A nanobody against the mitochondrial 10 kDa heat shock protein

The nanobody covers a patch of the mitochondrial 10 kDa heat shock protein made of strands, neighbouring loops and a little helix. The surface offers exposed backbone and small to medium hydrophobic side chains, along with a glutamine and some positively charged residues.

Target sequence: MATKLKSAKSIVPLLDRILVQRIKADTKTASGIFLPEKSVEKLSEGRVISVGKGGYNKEGKLAQPSVAVGDRVLLPAYGGSNIKVGEEEYSLYRDHELLAIIKE

Starting nanobody: QVQLVESGGGSVQAGGSLRLSCAASGSTISRYTMGWFRQAPGKEREGVAALSAGFGKTYYANSVKGRFTVSLDNAKNTVYLQMNSLKPEDTALYYCAALRIYFPDDFDPEDVDYWGQGTQVTVSA

Co-folded model of the target and the binder:
Amino acid sequence: MATKLKSAKSIVPLLDRILVQRIKADTKTASGIFLPEKSVEKLSEGRVISVGKGGYNKEGKLAQPSVAVGDRVLLPAYGGSNIKVGEEEYSLYRDHELLAIIKE
Amino acid sequence: QVQLVESGGGSVQAGGSLRLSCAASGSTISRYTMGWFRQAPGKEREGVAALSAGFGKTYYANSVKGRFTVSLDNAKNTVYLQMNSLKPEDTALYYCAALRIYFPDDFDPEDVDYWGQGTQVTVSA
């Protein structure tokens, strides 16, 4: 059942969780690579909308997430918790689940 | 914890200019959406200008477009607000803000994670 949220701002990521707005498959990537819409096994991209305060490392200290607001990121083929807000698709990930920052 | 310290406020006559500074400590400003809010007496706090380095985008309230410019200096971990062609209606307490969130066209004080103390700007006719 889809969550009835008025805005993605209502989603405040906890710990090292990252809220990502998914980029539609038919959108050209910043790298210029076309991603075919019908590819089920291809990785997805997203834009970091919000970040949690961070997680605790092995030393018990608060570590900031590896990504910052506005980063363009490569997402895994599986995982994440999907959230639809209106027409927009969002997903929550743990910091370590994100694959890469895509430099533009 | 991020700490934000504003400076550069003061009094100026209409048509004049001021430059506000916001020095940040405890984290780098490039990790946040950085911006400025203001609150005039008897009014709600409103967003004025914002900059998200990660998105490469700026936001300006319609009332300040063309007159105000937000910028940052990563080496000094400081965000600036250049205010030109000031009007009496720009009189307000100006706050620096840092947000762990970014939404275009939606710069709401309820989304602010860290506030500065505020600096007064007074524009006389």

Residues are numbered sequentially along each chain, without an antibody numbering scheme. All structures and binding outcomes here are computed, and none has been checked by experiment.

In the starting design, which is the first lead, CDR1 reaches the target loop around Gln64, and CDR2 lies against target Arg47, Val69 and Gly70. CDR3 pairs with the backbone of target Ile49 and Val51 and places aspartates around target Lys9. Every mutation is made in the nanobody and judged against the current lead.

Trial 1 changes Phe55 to Leu in CDR2, a predicted loss. The phenylalanine rests on target Arg47, Val69 and Gly70, whereas the leucine variant cannot be placed reliably, so its contacts are unknown. The current lead stands.

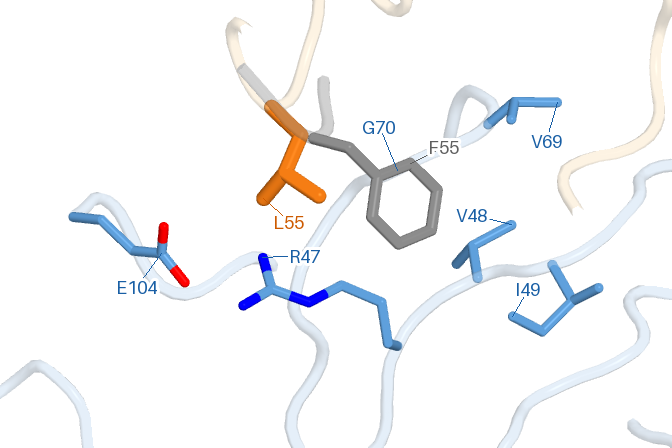
Phe55 to Leu, overlaid on the earlier pose, with the old side chain gray, the new one orange and target residues including Arg47, Val69 and Gly70 blue. Each close-up shows one of several predicted models, with close polar atoms joined by dashes; the text goes by what most predictions agree on, which may be fewer bonds.

Trial 2 changes Phe55 to Asn, a large predicted gain. Asparagine touches only target Gly70, but neighbouring Gly54 gains a backbone hydrogen bond with target Val69, and Tyr102 in CDR3 settles against target Arg47 and Ile49. Some CDR3 contacts with target Lys9 go, including the Asp108 salt bridge. A small polar residue may let the loops seat more closely than either hydrophobic one does. This becomes the current lead.

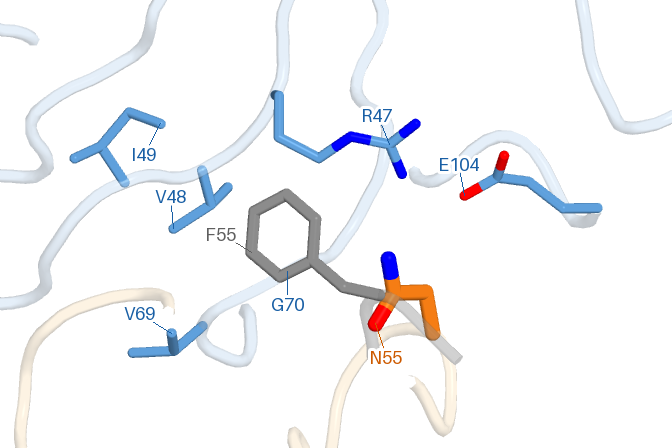
Phe55 to Asn beside target Arg47, Ile49, Val69 and Gly70.

Trial 3 combines Arg100 to Ala, Tyr102 to His and Tyr114 to Lys in CDR3, and is predicted to be very damaging. In the current lead, Arg100 and Tyr102 hold the target strand at Val51 and Ile49, while Tyr114 grazes target Lys53. The variant has no dependable pose and is dropped. Disturbed strand contacts are a plausible cause, though no single mutation can be blamed.

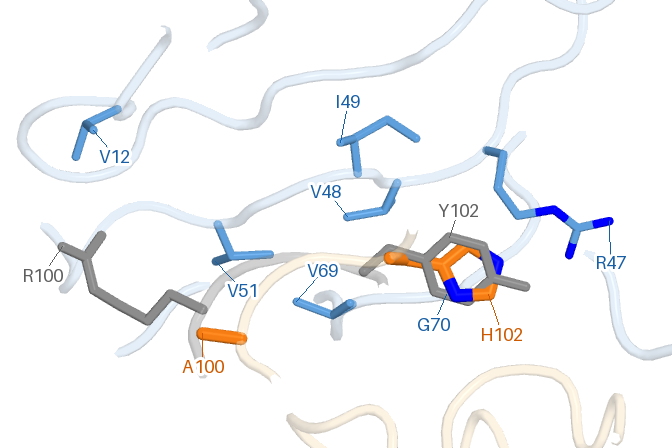
Tyr102 to His and Arg100 to Ala near target Arg47, Ile49 and Val51.

Trial 4, Asp111 to Glu in CDR3, is expected to reduce affinity. Both acids lie against target Lys9 and form a salt bridge with it, so the contacts do not explain the loss. Aspartate stays.

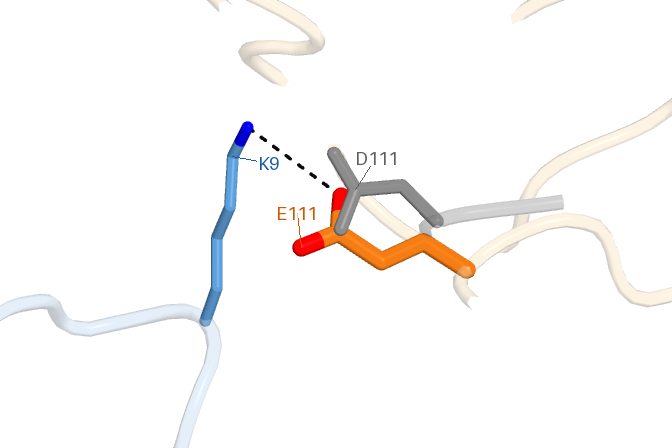
Asp111 to Glu beside target Lys9.

With Ile101 to Leu in trial 5, predicted binding is essentially unchanged. This CDR3 side chain still meets target Lys9 and Ile49, giving up only an apparently dispensable contact with Ser50. The current lead keeps isoleucine.

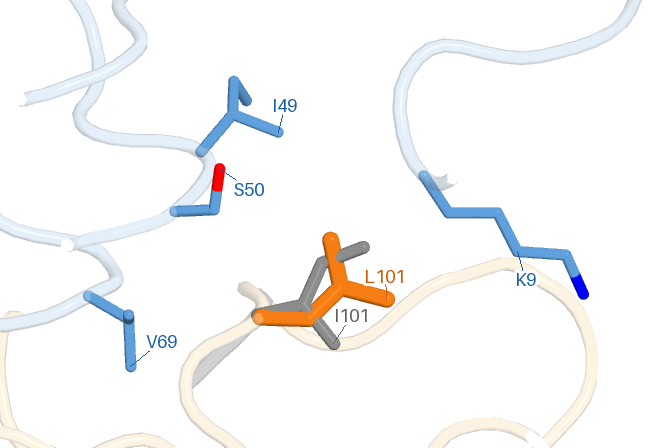
Ile101 to Leu near target Lys9, Ile49 and Ser50.

Trial 6 changes Tyr32 to Glu in CDR1, and predicted binding is sharply reduced. Tyrosine only brushes target Gln64 and Val69, and glutamate only Val69. However, the nanobody's Arg100 loses its backbone pairing with target Val51 and its packing against Val51 and Lys53. The ring may therefore help position CDR3, and it is retained.

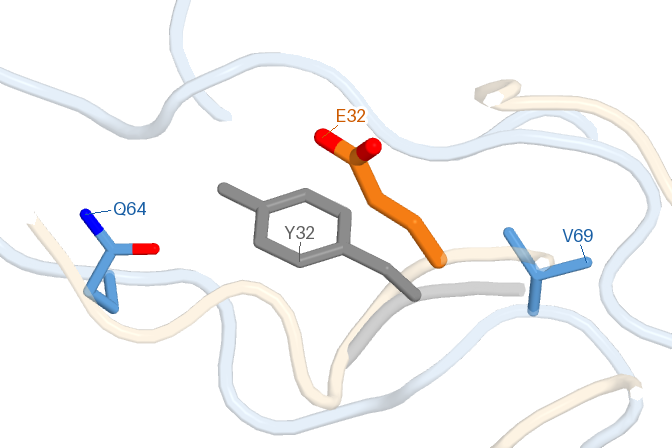
Tyr32 to Glu near target Gln64 and Val69.

Trial 7, Thr28 to Val in CDR1, is predicted to be tolerated, with no real change. The backbone hydrogen bond from this position to target Gln64 disappears, as does the bond from neighbouring Ser27, suggesting that neither contributes much. Valine makes no lasting contact and is not adopted.

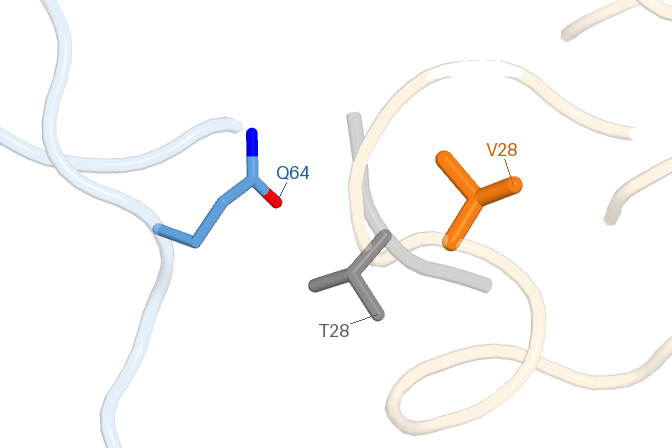
Thr28 to Val beside target Gln64.

Trial 8 brings together Thr28 to Ser, Arg31 to Leu and Ile101 to Leu, and predicted binding is improved. In CDR1, Ser28 skims target Gln64 where threonine bonded to it. Leu31 trades arginine's hydrogen bond to target Pro65 and contact with Ala68 for packing against Gln64, keeping the backbone bond with Val69. Leu101 packs against target Lys9 alone. Since that mutation was neutral by itself, the CDR1 changes are the likelier source, though neither is isolated. All three enter the current lead.

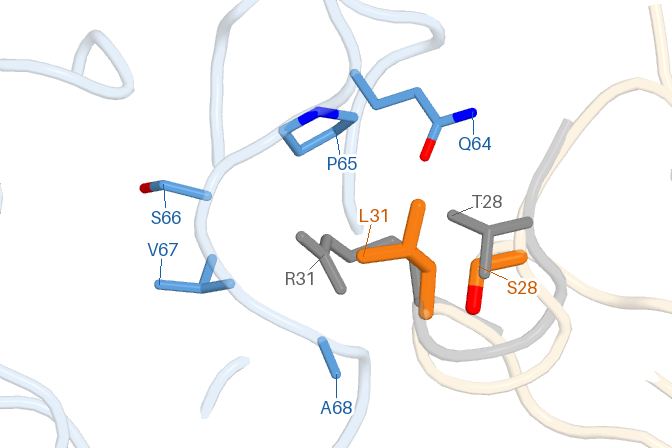
Arg31 to Leu and Thr28 to Ser along target residues Gln64 through Ala68.

Trial 9 makes Ser28 to Asn, Gly54 to Ser and Leu99 to Phe, one in each CDR, for a large predicted loss. Asn28 loses the faint contact with target Gln64, and Phe99, like leucine, hardly reaches target Val69. Ser54 bonds to target Gly70 and Asp71 in place of glycine's backbone bond with Val69, while Asn55 leaves target Gly70. A displaced CDR2 could be responsible, but the effects cannot be separated. None is kept.

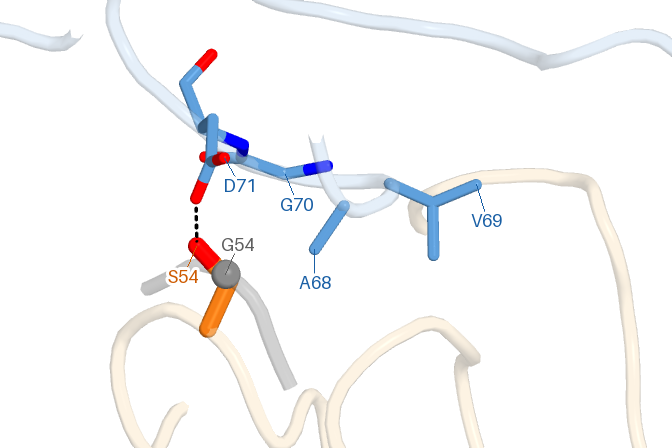
Gly54 to Ser near target Val69, Gly70 and Asp71.

Trial 10, Gly54 to Met, is expected to reduce affinity greatly. Glycine pairs with the backbone of target Val69, while the methionine variant finds no trustworthy binding position. This close approach probably needs glycine's small size or backbone freedom, and Gly54 stays.

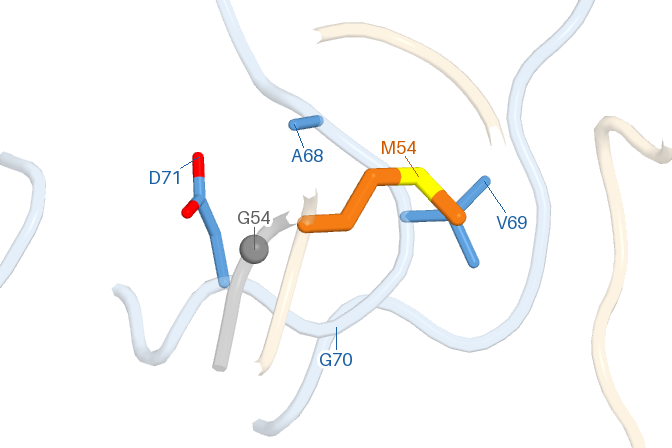
Gly54 to Met, overlaid on the earlier pose, near target Ala68 through Asp71.

In trial 11, Arg100 to Asn is predicted to be severely damaging. Asparagine touches target Ser50 and Val51 and still bonds to the latter, but the backbone pairing with Val51 and the packing on Lys53 are gone. The nanobody's Leu31 and Asn55 also slip from target Gln64 and Gly70. Arginine's long side chain seems to help hold the loop against the strand, and it remains.

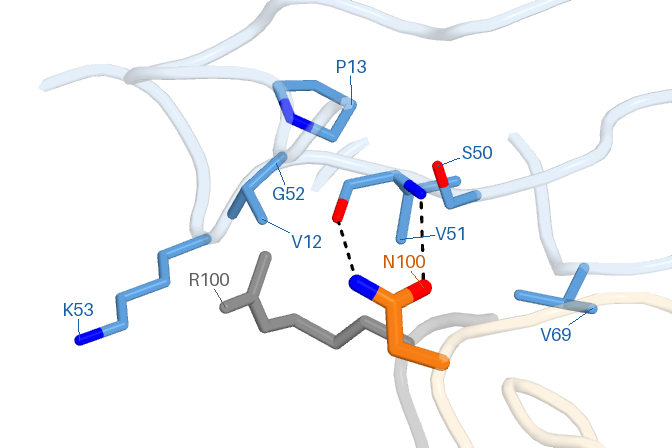
Arg100 to Asn near target Ser50, Val51 and Lys53.

Trial 12, Ser27 to Leu in CDR1, is expected to enhance affinity. Leucine gives up serine's hydrogen bond and scarcely meets target Gln64, but Leu31 now also rests on target Ala68, and Tyr32 on target Val51. The benefit looks indirect, perhaps from a better seated CDR1. This variant becomes the current lead.

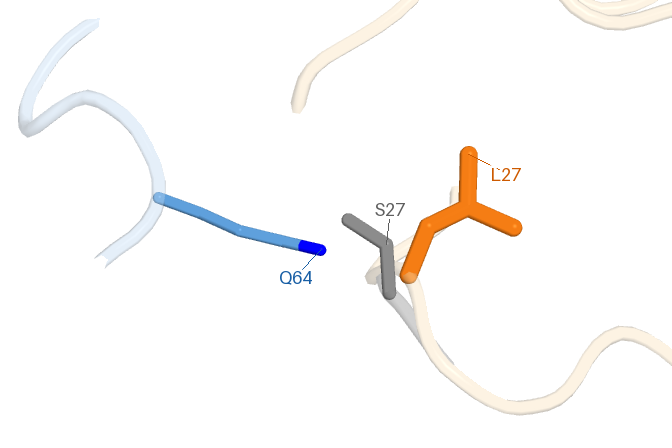
Ser27 to Leu beside target Gln64.

Trial 13 changes Tyr114 to Gln and leaves predicted binding about the same. Only a glancing contact with target Lys53 is lost, consistent with a peripheral role for this end of CDR3. The current lead stands.

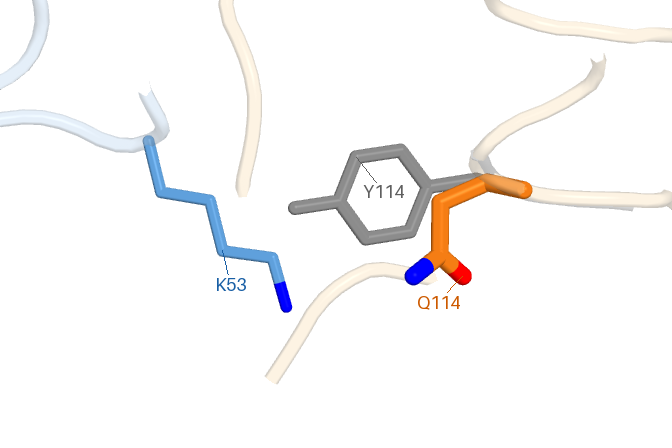
Tyr114 to Gln near target Lys53.

Trial 14 reverts Leu27 to Ser, Asn55 to Phe and Leu101 to Ile, a large predicted loss. Position 27 stays marginal at target Gln64, and Phe55 merely grazes target Asp71 where asparagine lay on Gly70. Ile101 adds target Ser50, and nearby Phe103 gains target Ala8, Lys9 and Ile49. That extra packing apparently cannot offset the changes in CDR2 and in CDR1, where Ser28 releases target Gln64 and Tyr32 releases target Val51. The reversions are discarded.

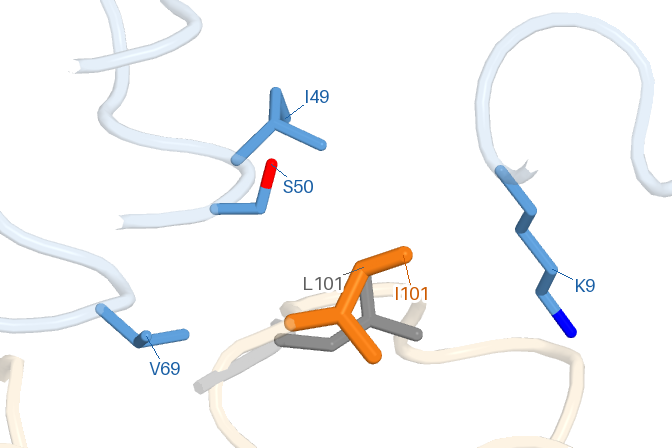
Leu101 to Ile near target Lys9, Ile49 and Ser50.

Trial 15 combines Leu31 to Phe, Tyr32 to Phe and Tyr114 to Glu, and predicted binding is reduced. Phe31 adds target Val67 to leucine's contacts, but Phe32 no longer rests on target Val51, and Glu114 has no stable partner. Hydrogen bonds from Ser28 to target Gln64 and from Arg100 to target Val51 also go. The missing Tyr32 hydroxyl may matter, although this trial does not isolate it. The set is dropped.

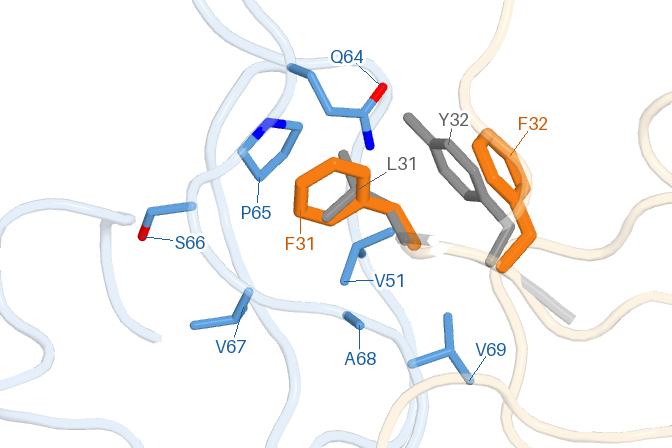
Leu31 to Phe and Tyr32 to Phe near target Val51, Gln64, Val67 and Val69.

Trial 16, Gly26 to Asp in CDR1, is predicted to be neutral. Both residues bond to target Gln64 through their backbone, which may explain why the added side chain matters little. Glycine is retained.

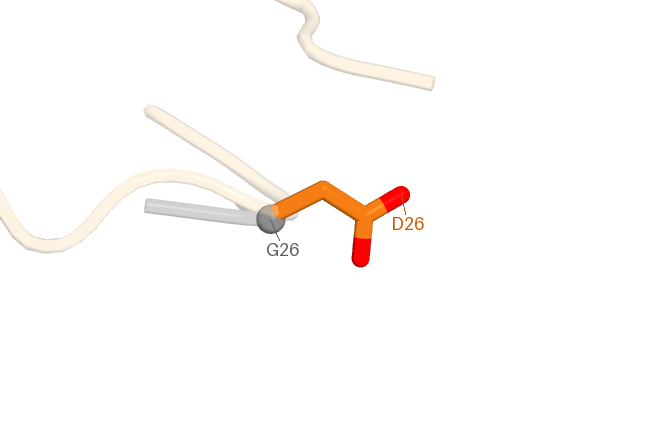
Gly26 to Asp, with no target residue near enough to be drawn.

Trial 17 introduces Gly26 to Tyr, Tyr102 to Val and Asp111 to Arg, a predicted loss. Tyr26 loses the backbone bond to target Gln64. Val102 keeps its pairing with target Ile49 and packs there and on Val69, but no longer reaches Arg47 or Gly70. Arg111 still touches target Lys9, with like charges replacing a salt bridge. Any of these could contribute, and none is carried forward.

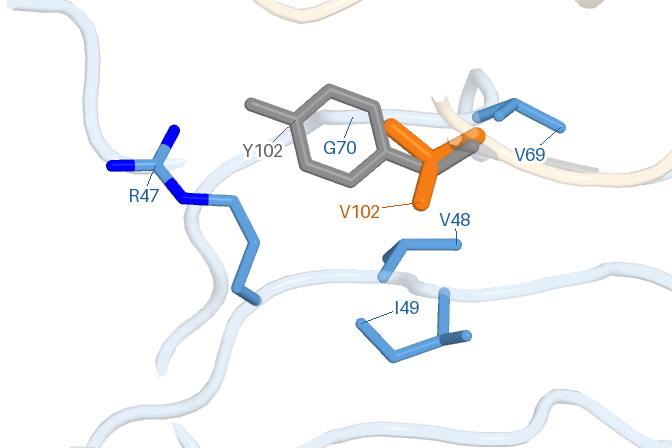
Tyr102 to Val near target Arg47, Ile49, Val69 and Gly70.

Trial 18 changes Thr33 to Val in CDR1, with predicted binding about unchanged. Valine firms up a faint contact with target Val69, and the nanobody's Ser52 gains a hydrogen bond to that residue's backbone, but Tyr102 loses target Arg47. These effects may cancel, and the current lead stands.

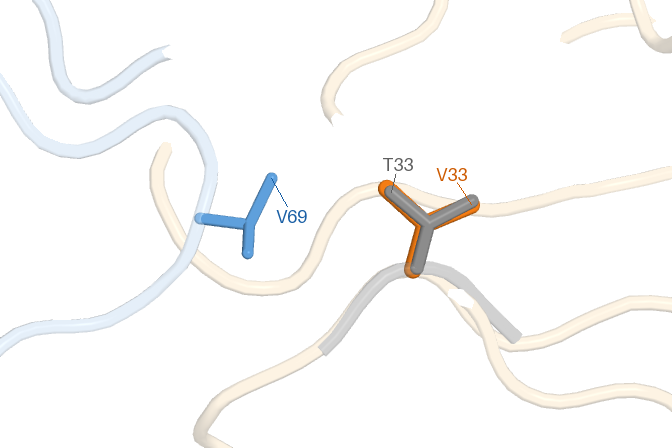
Thr33 to Val beside target Val69.

The best design is the lead from trial 12, carrying Ser27 to Leu, Thr28 to Ser, Arg31 to Leu, Phe55 to Asn and Ile101 to Leu. Its interface is modelled with confidence, and its predicted binding is far better than that of the start.

Final nanobody: QVQLVESGGGSVQAGGSLRLSCAASGLSISLYTMGWFRQAPGKEREGVAALSAGNGKTYYANSVKGRFTVSLDNAKNTVYLQMNSLKPEDTALYYCAALRLYFPDDFDPEDVDYWGQGTQVTVSA

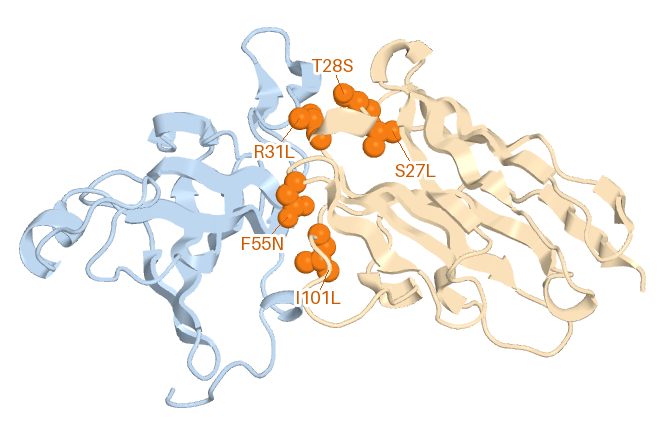
The final complex, with the target pale blue, the nanobody pale orange and side chains that differ from the start as orange spheres.

The predictions favor a binder that pairs with this target's exposed backbone: Arg100 with target Val51, Tyr102 with target Ile49, and Leu31 and Gly54 with target Val69. They prefer glycine at binder position 54, a small polar asparagine at 55, a long arginine at 100, tyrosine at 32, and aspartate at 111 facing target Lys9. Leucine at 27 appears to help indirectly, and either leucine or isoleucine serves at 101. Support for Leu31 and the broad Tyr102 ring comes only from combined mutations. Positions 26, 28, 33 and 114 each tolerate the single substitution tried.

The predictions disfavor a side chain at 54, hydrophobic bulk at 55, a shorter residue at 100 and glutamate at 32 or 111. Added contacts do not by themselves improve predicted binding, particularly when backbone pairing is lost in exchange.